Researcher: The target is a bacterial thioredoxin domain-containing protein.

Target sequence: MKVIKINSLWCPACLIMNNLLDKVKDKYALDIIDYDYDEDHEKIKIYNIGKILPVIIFLDNNNKEIKRIIGELKIKELTKILDNLERGF

Starting minibinder sequence: GFFERIDFAGLSRSRLKRLAKLVRNAAREAQGGPAEGRERGFKRYIDAIDVDNMTDREILVLALFLKQAYKKFPQKRKEFERHAREVLQ

Co-folded model of the target and the binder:
């Protein structure tokens, strides 16, 4: 599953979510594409990102957005979302 | 790597205080110009941490910042490691 991750080093929530995603990415076969909010402005323009980070966007096999997470989650919240994406589709 | 092997949860309060100061110094050194936007907000977040009463989240943020900052500033990696070893001895 392709995942767009828009984040920044200067962002506590981003640091937390980067760590959580690294722990689960192999289990859920996540193909994570990292963009820096401050340095990749042109590349992230199409995703219509607000000011709250991180933004994590899940894409289907046709590159259509199926889920968007904004901000920090706990591991159980994240895995519940991932289980639903895997099971439902 | 060196930072991945650190058990931040097992550190004494005095070592956590020294780690918080190290992160503040690293954040100041990581920029080449005036602090703006997220960098200023991150500095405020780190400066506001009560090192005598850190939450688990605050401890994790400090640890993850050190683990990620050396990747962004590789020329500073050995200096970061030396200072972290002094904190953790």
């Amino acid at each position: 599953m392709k995942v767009i991750k828009i984040n920044s080093l200067w962002c506590p929530a981003c640091l937390i979510m980067n760590n959580l995603l690294d722990k689960v990415k192999d289990k859920y076969a996540l193909d994570i594409i990292d963009y820096d909010y401050d340095e990749d402005h042109e590349k992230i323009k199409i995703y219509n990102i607000g000011k709250i980070l991180p933004v994590i966007i899940f894409l289907d096999n046709n590159n259509k957005e199926i889920k968007r997470i904004i901000g920090e989650l706990k591991i159980k919240e994240l895995t519940k979302i991932l289980d639903n994406l895997e099971r439902g589709f | 790597g060196f930072f991945e092997r650190i058990d931040f949860a097992g550190l004494s309060r005095s070592r956590l205080k020294r780690l918080a100061k190290l992160v503040r110094n690293a954040a100041r050194e990581a920029q080449g110009g005036p602090a703006e936007g997220r960098e200023r907000g991150f500095k405020r977040y780190i400066d506001a941490i009560d090192v005598d009463n850190m939450t688990d989240r605050e401890i994790l943020v400090l640890a993850l910042f050190l683990k990620q900052a050396y990747k962004k500033f590789p020329q500073k990696r050995k200096e970061f490691e030396r200072h972290a070893r002094e904190v953790l001895q």

Modeller: All the structures and binding effects discussed here are predicted, not measured.

Researcher: How does the binder mutant V61F/L64P/K72D compare with the starting design?

Modeller: It ranks far worse, with no reliable placement on the target. Originally, the binder's third helix sets V61 against target P12 and I16, and L64 against target L15, I16 and N19, while K72 touches target L9 and forms a salt bridge with target E39. Proline could disrupt that helix, though the bulkier phenylalanine or reversed charge may also matter. The starting design remains our template, the best so far.

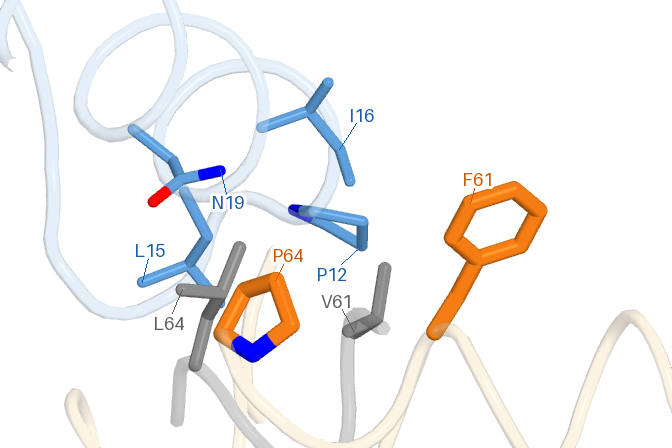
V61F/L64P is overlaid on the earlier pose, with old side chains gray, new ones orange and target P12, L15, I16 and N19 blue. These views use one predicted model apiece and draw its polar contacts as dashes; the text counts only contacts that most of the models share.

Researcher: What about E39D/L64F/K72R?

Modeller: This also ranks far worse. Binder E39, in helix 2, lies against target W10 in the template, but the mutant's contacts are uncertain. Each substitution keeps its charge or hydrophobic character, so size and shape may be responsible.

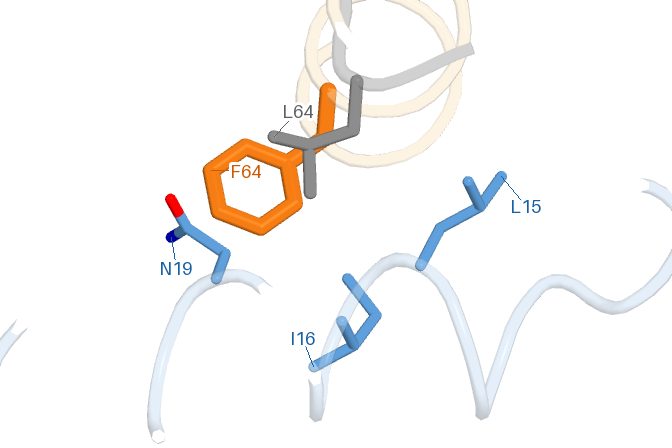
L64F is laid onto the earlier pose beside target L15, I16 and N19.

Researcher: And Q68V alone, in helix 3?

Modeller: The ranking is about the same, so the template stays. Glutamine touches target L15, whereas valine touches target L9. Binder K72 gains contact with target W10 but loses its salt bridge, and binder F65 loses target L9. These changes may roughly cancel.

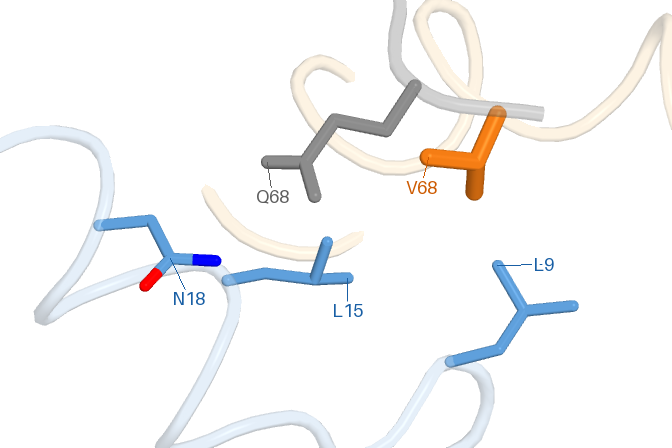
Q68V is shown with target L9, L15 and N18.

Researcher: What does E39Q do?

Modeller: It ranks far better and becomes the template. Glutamine rests against target W10 just as glutamate does. Binder loop residues P34 and A35 now reach target D38, although binder R38 loses a hydrogen bond to the backbone of target K51. Removing a negative charge plausibly suits a surface with a tryptophan ring and acidic residues nearby.

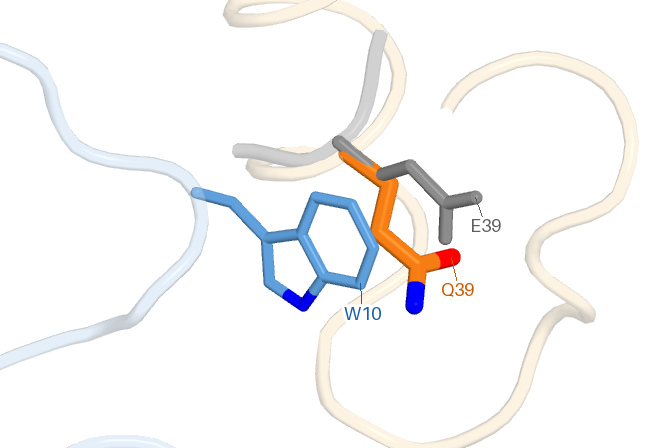
E39Q is shown beside target W10.

Researcher: How does F42V/L60M/L64T fare on that template?

Modeller: Far worse, and its binding arrangement is unresolved. Binder F42, in helix 2, normally spans target W10, P12 and L15, while binder L60, in helix 3, only grazes target I16. Shrinking F42 and making L64 smaller and more polar probably removes useful hydrophobic surface, but the effects cannot be separated.

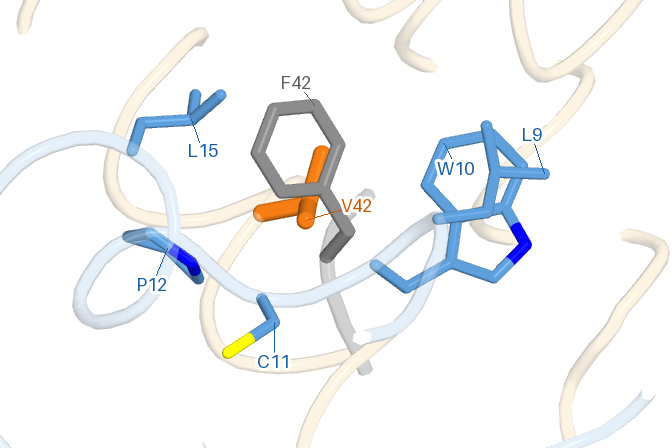
F42V is shown among target L9, W10, C11, P12 and L15.

Researcher: What happens with Y45K/V61N/L64Q?

Modeller: The mutant ranks far worse, without a dependable pose. In the template, Y45 of helix 2 joins V61 against target P12, and L64 covers target L15 and I16. Charged or polar replacements would be costly to bury on this nonpolar patch, which may explain the result.

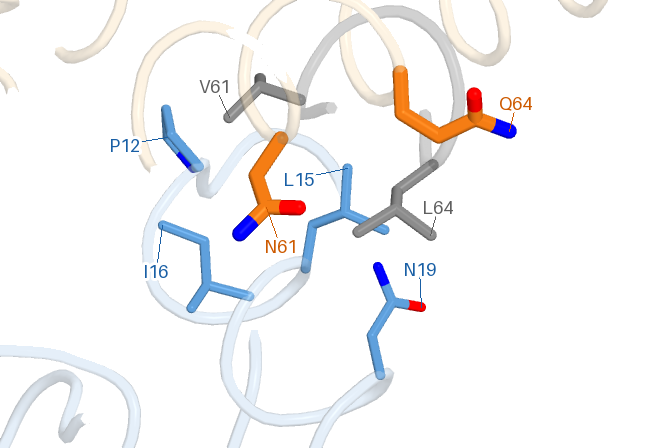
V61N/L64Q is shown with target P12, L15, I16 and N19.

Researcher: And M54I?

Modeller: The ranking is essentially unchanged, and methionine stays. Neither side chain makes a lasting target contact from this binder loop.

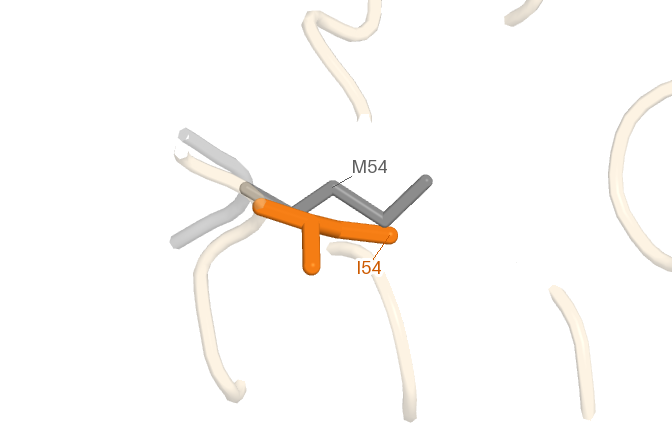
M54I is shown with no target residue close enough to draw.

Researcher: What comes of Q39A/D52K/H83N?

Modeller: It ranks better, and all three substitutions enter the template. Alanine still touches target W10, so that contact needs no long side chain. Binder positions 52, in a loop, and 83, in helix 4, have no consistent target partner before or after. Binder P34 loses contact with target D38, and binder A69 with target L9. The contacts do not explain the gain, and no single substitution can take the credit.

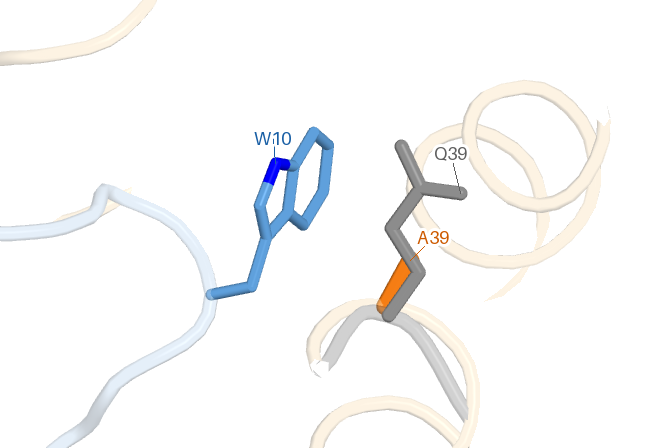
Q39A is shown next to target W10.

Researcher: How about R15K/G41A/F65H?

Modeller: This ranks better and is carried forward whole. In helix 3, histidine keeps phenylalanine's contacts with target L9, W10 and L15 and adds a hydrogen bond to the L9 backbone. Binder A26 now meets target W10, binder P34 regains target D38, and binder K71 forms a salt bridge with target D22. A ring that can also hydrogen bond seems well suited here. Still, R15K in helix 1 and G41A in helix 2 could contribute without steadily touching the target, since alanine, for example, favors helices more than glycine does.

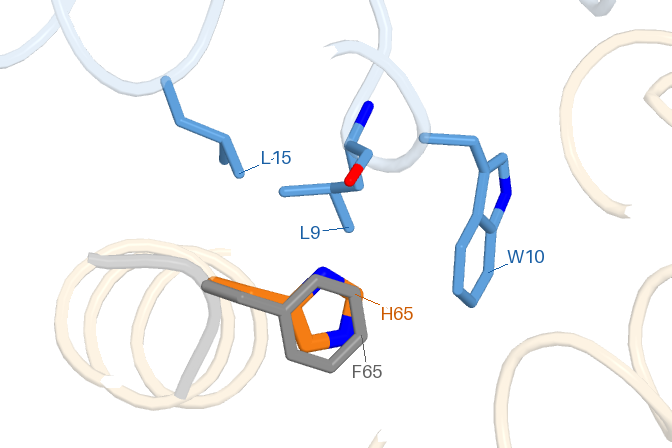
F65H is shown with target L9, W10 and L15.

Researcher: What is the effect of Q68N?

Modeller: It ranks far worse, with no trustworthy pose. In this template, binder Q68 lies against target L15 and N18, hydrogen bonding to the L15 backbone and to N18. Asparagine has the same amide but is one carbon shorter, so it may not reach. Valine is tolerated in the starting design, perhaps because Q68 lacks those hydrogen bonds there.

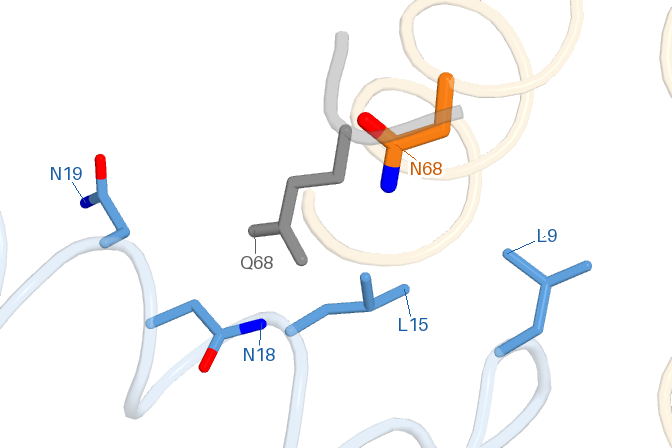
Q68N is shown near target L9, L15, N18 and N19.

Researcher: Where does A26V/A27F/F42W rank?

Modeller: Far worse than the template. Binder A26 and A27, in helix 1, sit against target W10 along with F42. Enlarging all three could crowd the tryptophan, although the mutant's placement is too uncertain to show this.

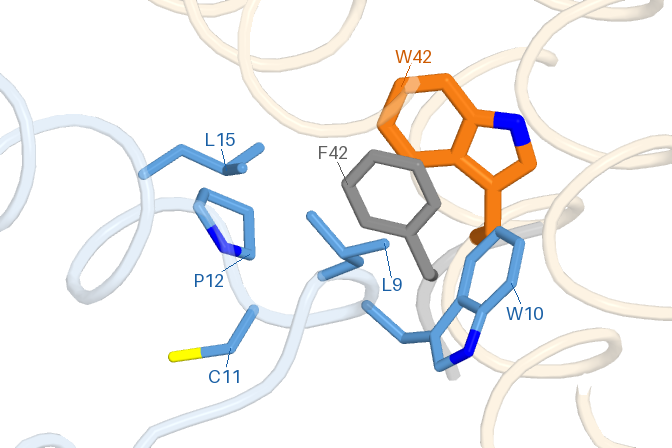
F42W is overlaid on the earlier pose with target L9, W10, C11, P12 and L15.

Researcher: And A35K/A39Y/L64V?

Modeller: That ranks far worse too, and no clear complex emerges. Small alanines against target D38 and W10 give way to large side chains, while valine shortens the binder's reach toward target L15, I16 and N19. Either crowding or lost packing could be the cause.

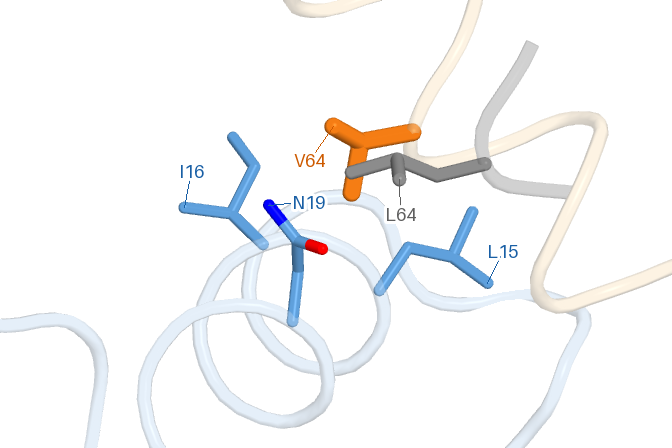
L64V is placed on the earlier pose near target L15, I16 and N19.

Researcher: What does R57Q do by itself?

Modeller: It ranks far worse. Binder R57, in helix 3, forms a salt bridge with target E72, whereas the shorter, neutral glutamine finds no stable partner. Since this is the only substitution, the charge pair appears important to predicted binding.

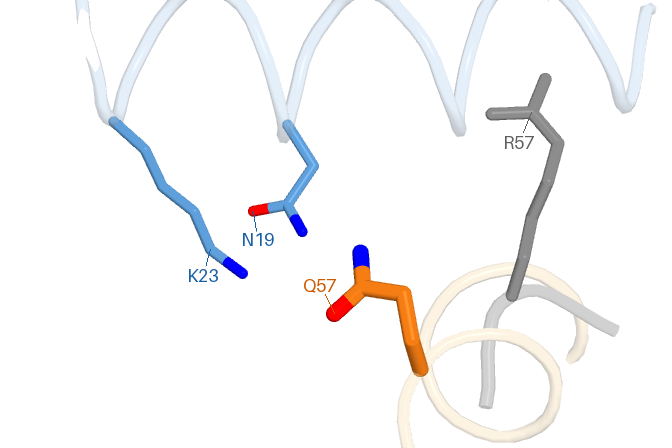
R57Q is shown with target N19 and K23, with the old binder laid onto the new pose.

Researcher: How does A30R/P34L/K72Q compare?

Modeller: Its rank is far worse. Binder A30, in helix 1, touches target W10, and binder K72 touches target L9 while pairing, in this template, with target D36. Neither replacement holds a target contact. Leucine at binder position 34 keeps target E39 but loses D38. Binder A26, A35 and R38 also lose target W10, D38 and L53 respectively, suggesting a wider loosening.

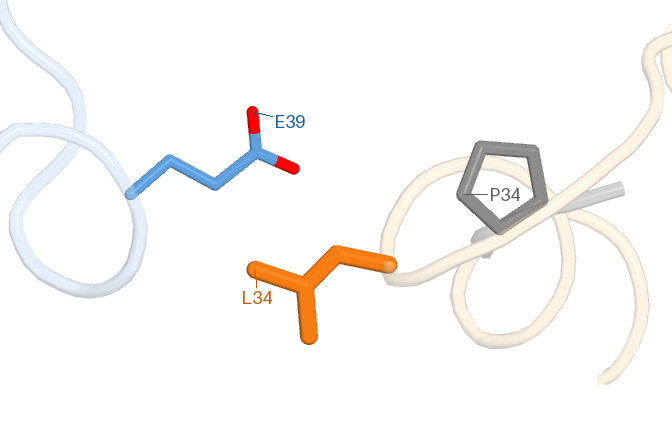
P34L is shown beside target E39, with the old binder laid onto the new pose.

Researcher: What about H65D?

Modeller: The mutant ranks far worse and cannot be placed with confidence. Aspartate removes the ring that lies against target L9, W10 and L15, and would put a negative charge among them. Phenylalanine and histidine both fit here, so the site probably prefers an uncharged ring.

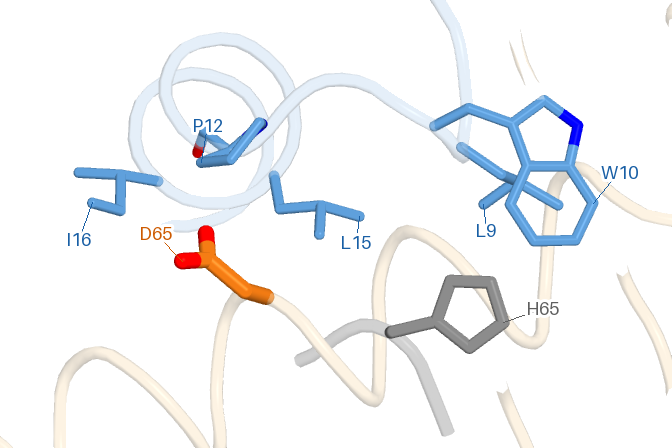
H65D is overlaid on the earlier pose among target L9, W10, P12, L15 and I16.

Researcher: And A30V alone?

Modeller: It ranks far worse. Valine still touches target W10, but binder Q68 no longer nestles against target N18, and binder K71 loses its salt bridge with target D22. Extra bulk beside the tryptophan may shift the binder enough to disturb contacts along helix 3.

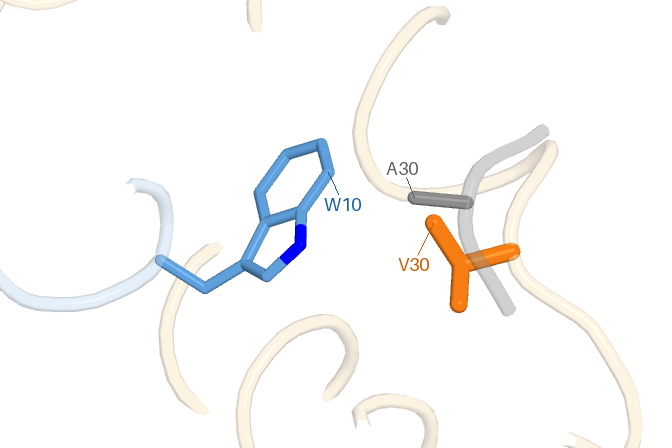
A30V is shown against target W10.

Researcher: What happens with A26G/R38M/A69Q?

Modeller: This ranks far worse, leaving the pose uncertain. Binder R38, in helix 2, lies along target W10, Y37 and L53 and forms a salt bridge with target D38, which methionine cannot do. Glycine removes the methyl group touching target W10, and glutamine enlarges a helix 3 residue that just brushes target L9. Any of these might contribute.

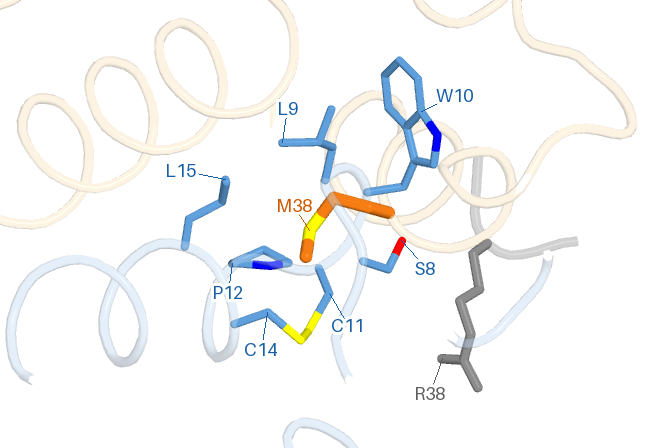
R38M is laid onto the earlier pose near target residues including L9, W10 and P12.

Researcher: And A26R/R38M/Y45F?

Modeller: It ranks far worse as well. None of the replacements keeps a steady contact, where the originals meet target residues including W10, D38 and P12. Binder P34 also loses target D38, binder F42 loses target L15, and binder Q68 loses its hydrogen bond to that leucine's backbone. R38M is a suspect in both mutants that carry it, but it never appears alone.

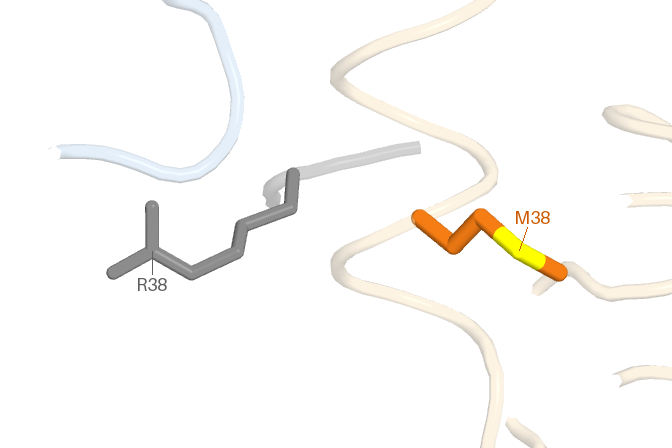
R38M is shown with the old binder laid onto the new pose and no target residue close enough to draw.

Researcher: Which design is best overall?

Modeller: The template carrying R15K/E39A/G41A/D52K/F65H/H83N, with position 39 reaching alanine by way of glutamine. It ranks far better than the start, and its interface is predicted with confidence.

Final sequence: GFFERIDFAGLSRSKLKRLAKLVRNAAREAQGGPAEGRARAFKRYIDAIDVKNMTDREILVLALHLKQAYKKFPQKRKEFERNAREVLQ

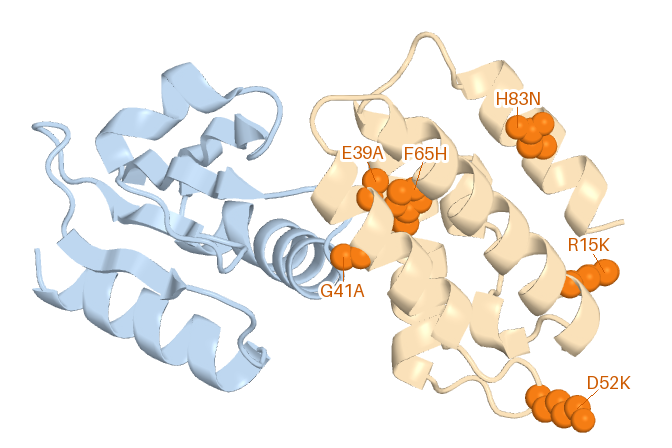
The final complex shows the target in pale blue and the binder in pale orange, with side chains that differ from the start as orange spheres.

Researcher: What does this target want from a binder?

Modeller: The predictions favor enclosing target W10 with small residues at binder positions 26, 27 and 30, alongside R38, F42 and a neutral glutamine or alanine at 39. Target P12, L15 and I16 appear to suit the hydrophobic surfaces of binder F42, Y45, V61 and L64, though that evidence comes from combined substitutions.

They also favor a ring at binder position 65, where histidine adds a backbone hydrogen bond, and glutamine's reach at 68. Around this core, positive binder residues R38, R57, K71 and K72 pair with target D38, E72, D22 and D36 respectively, with R57 the best supported.

The predictions argue against negative charge at binder positions 39 and 65, extra bulk at 30, asparagine at 68 and loss of the arginine at 57. Less directly, they warn against crowding target W10 from other positions, or putting proline or polar side chains on the hydrophobic face of helix 3.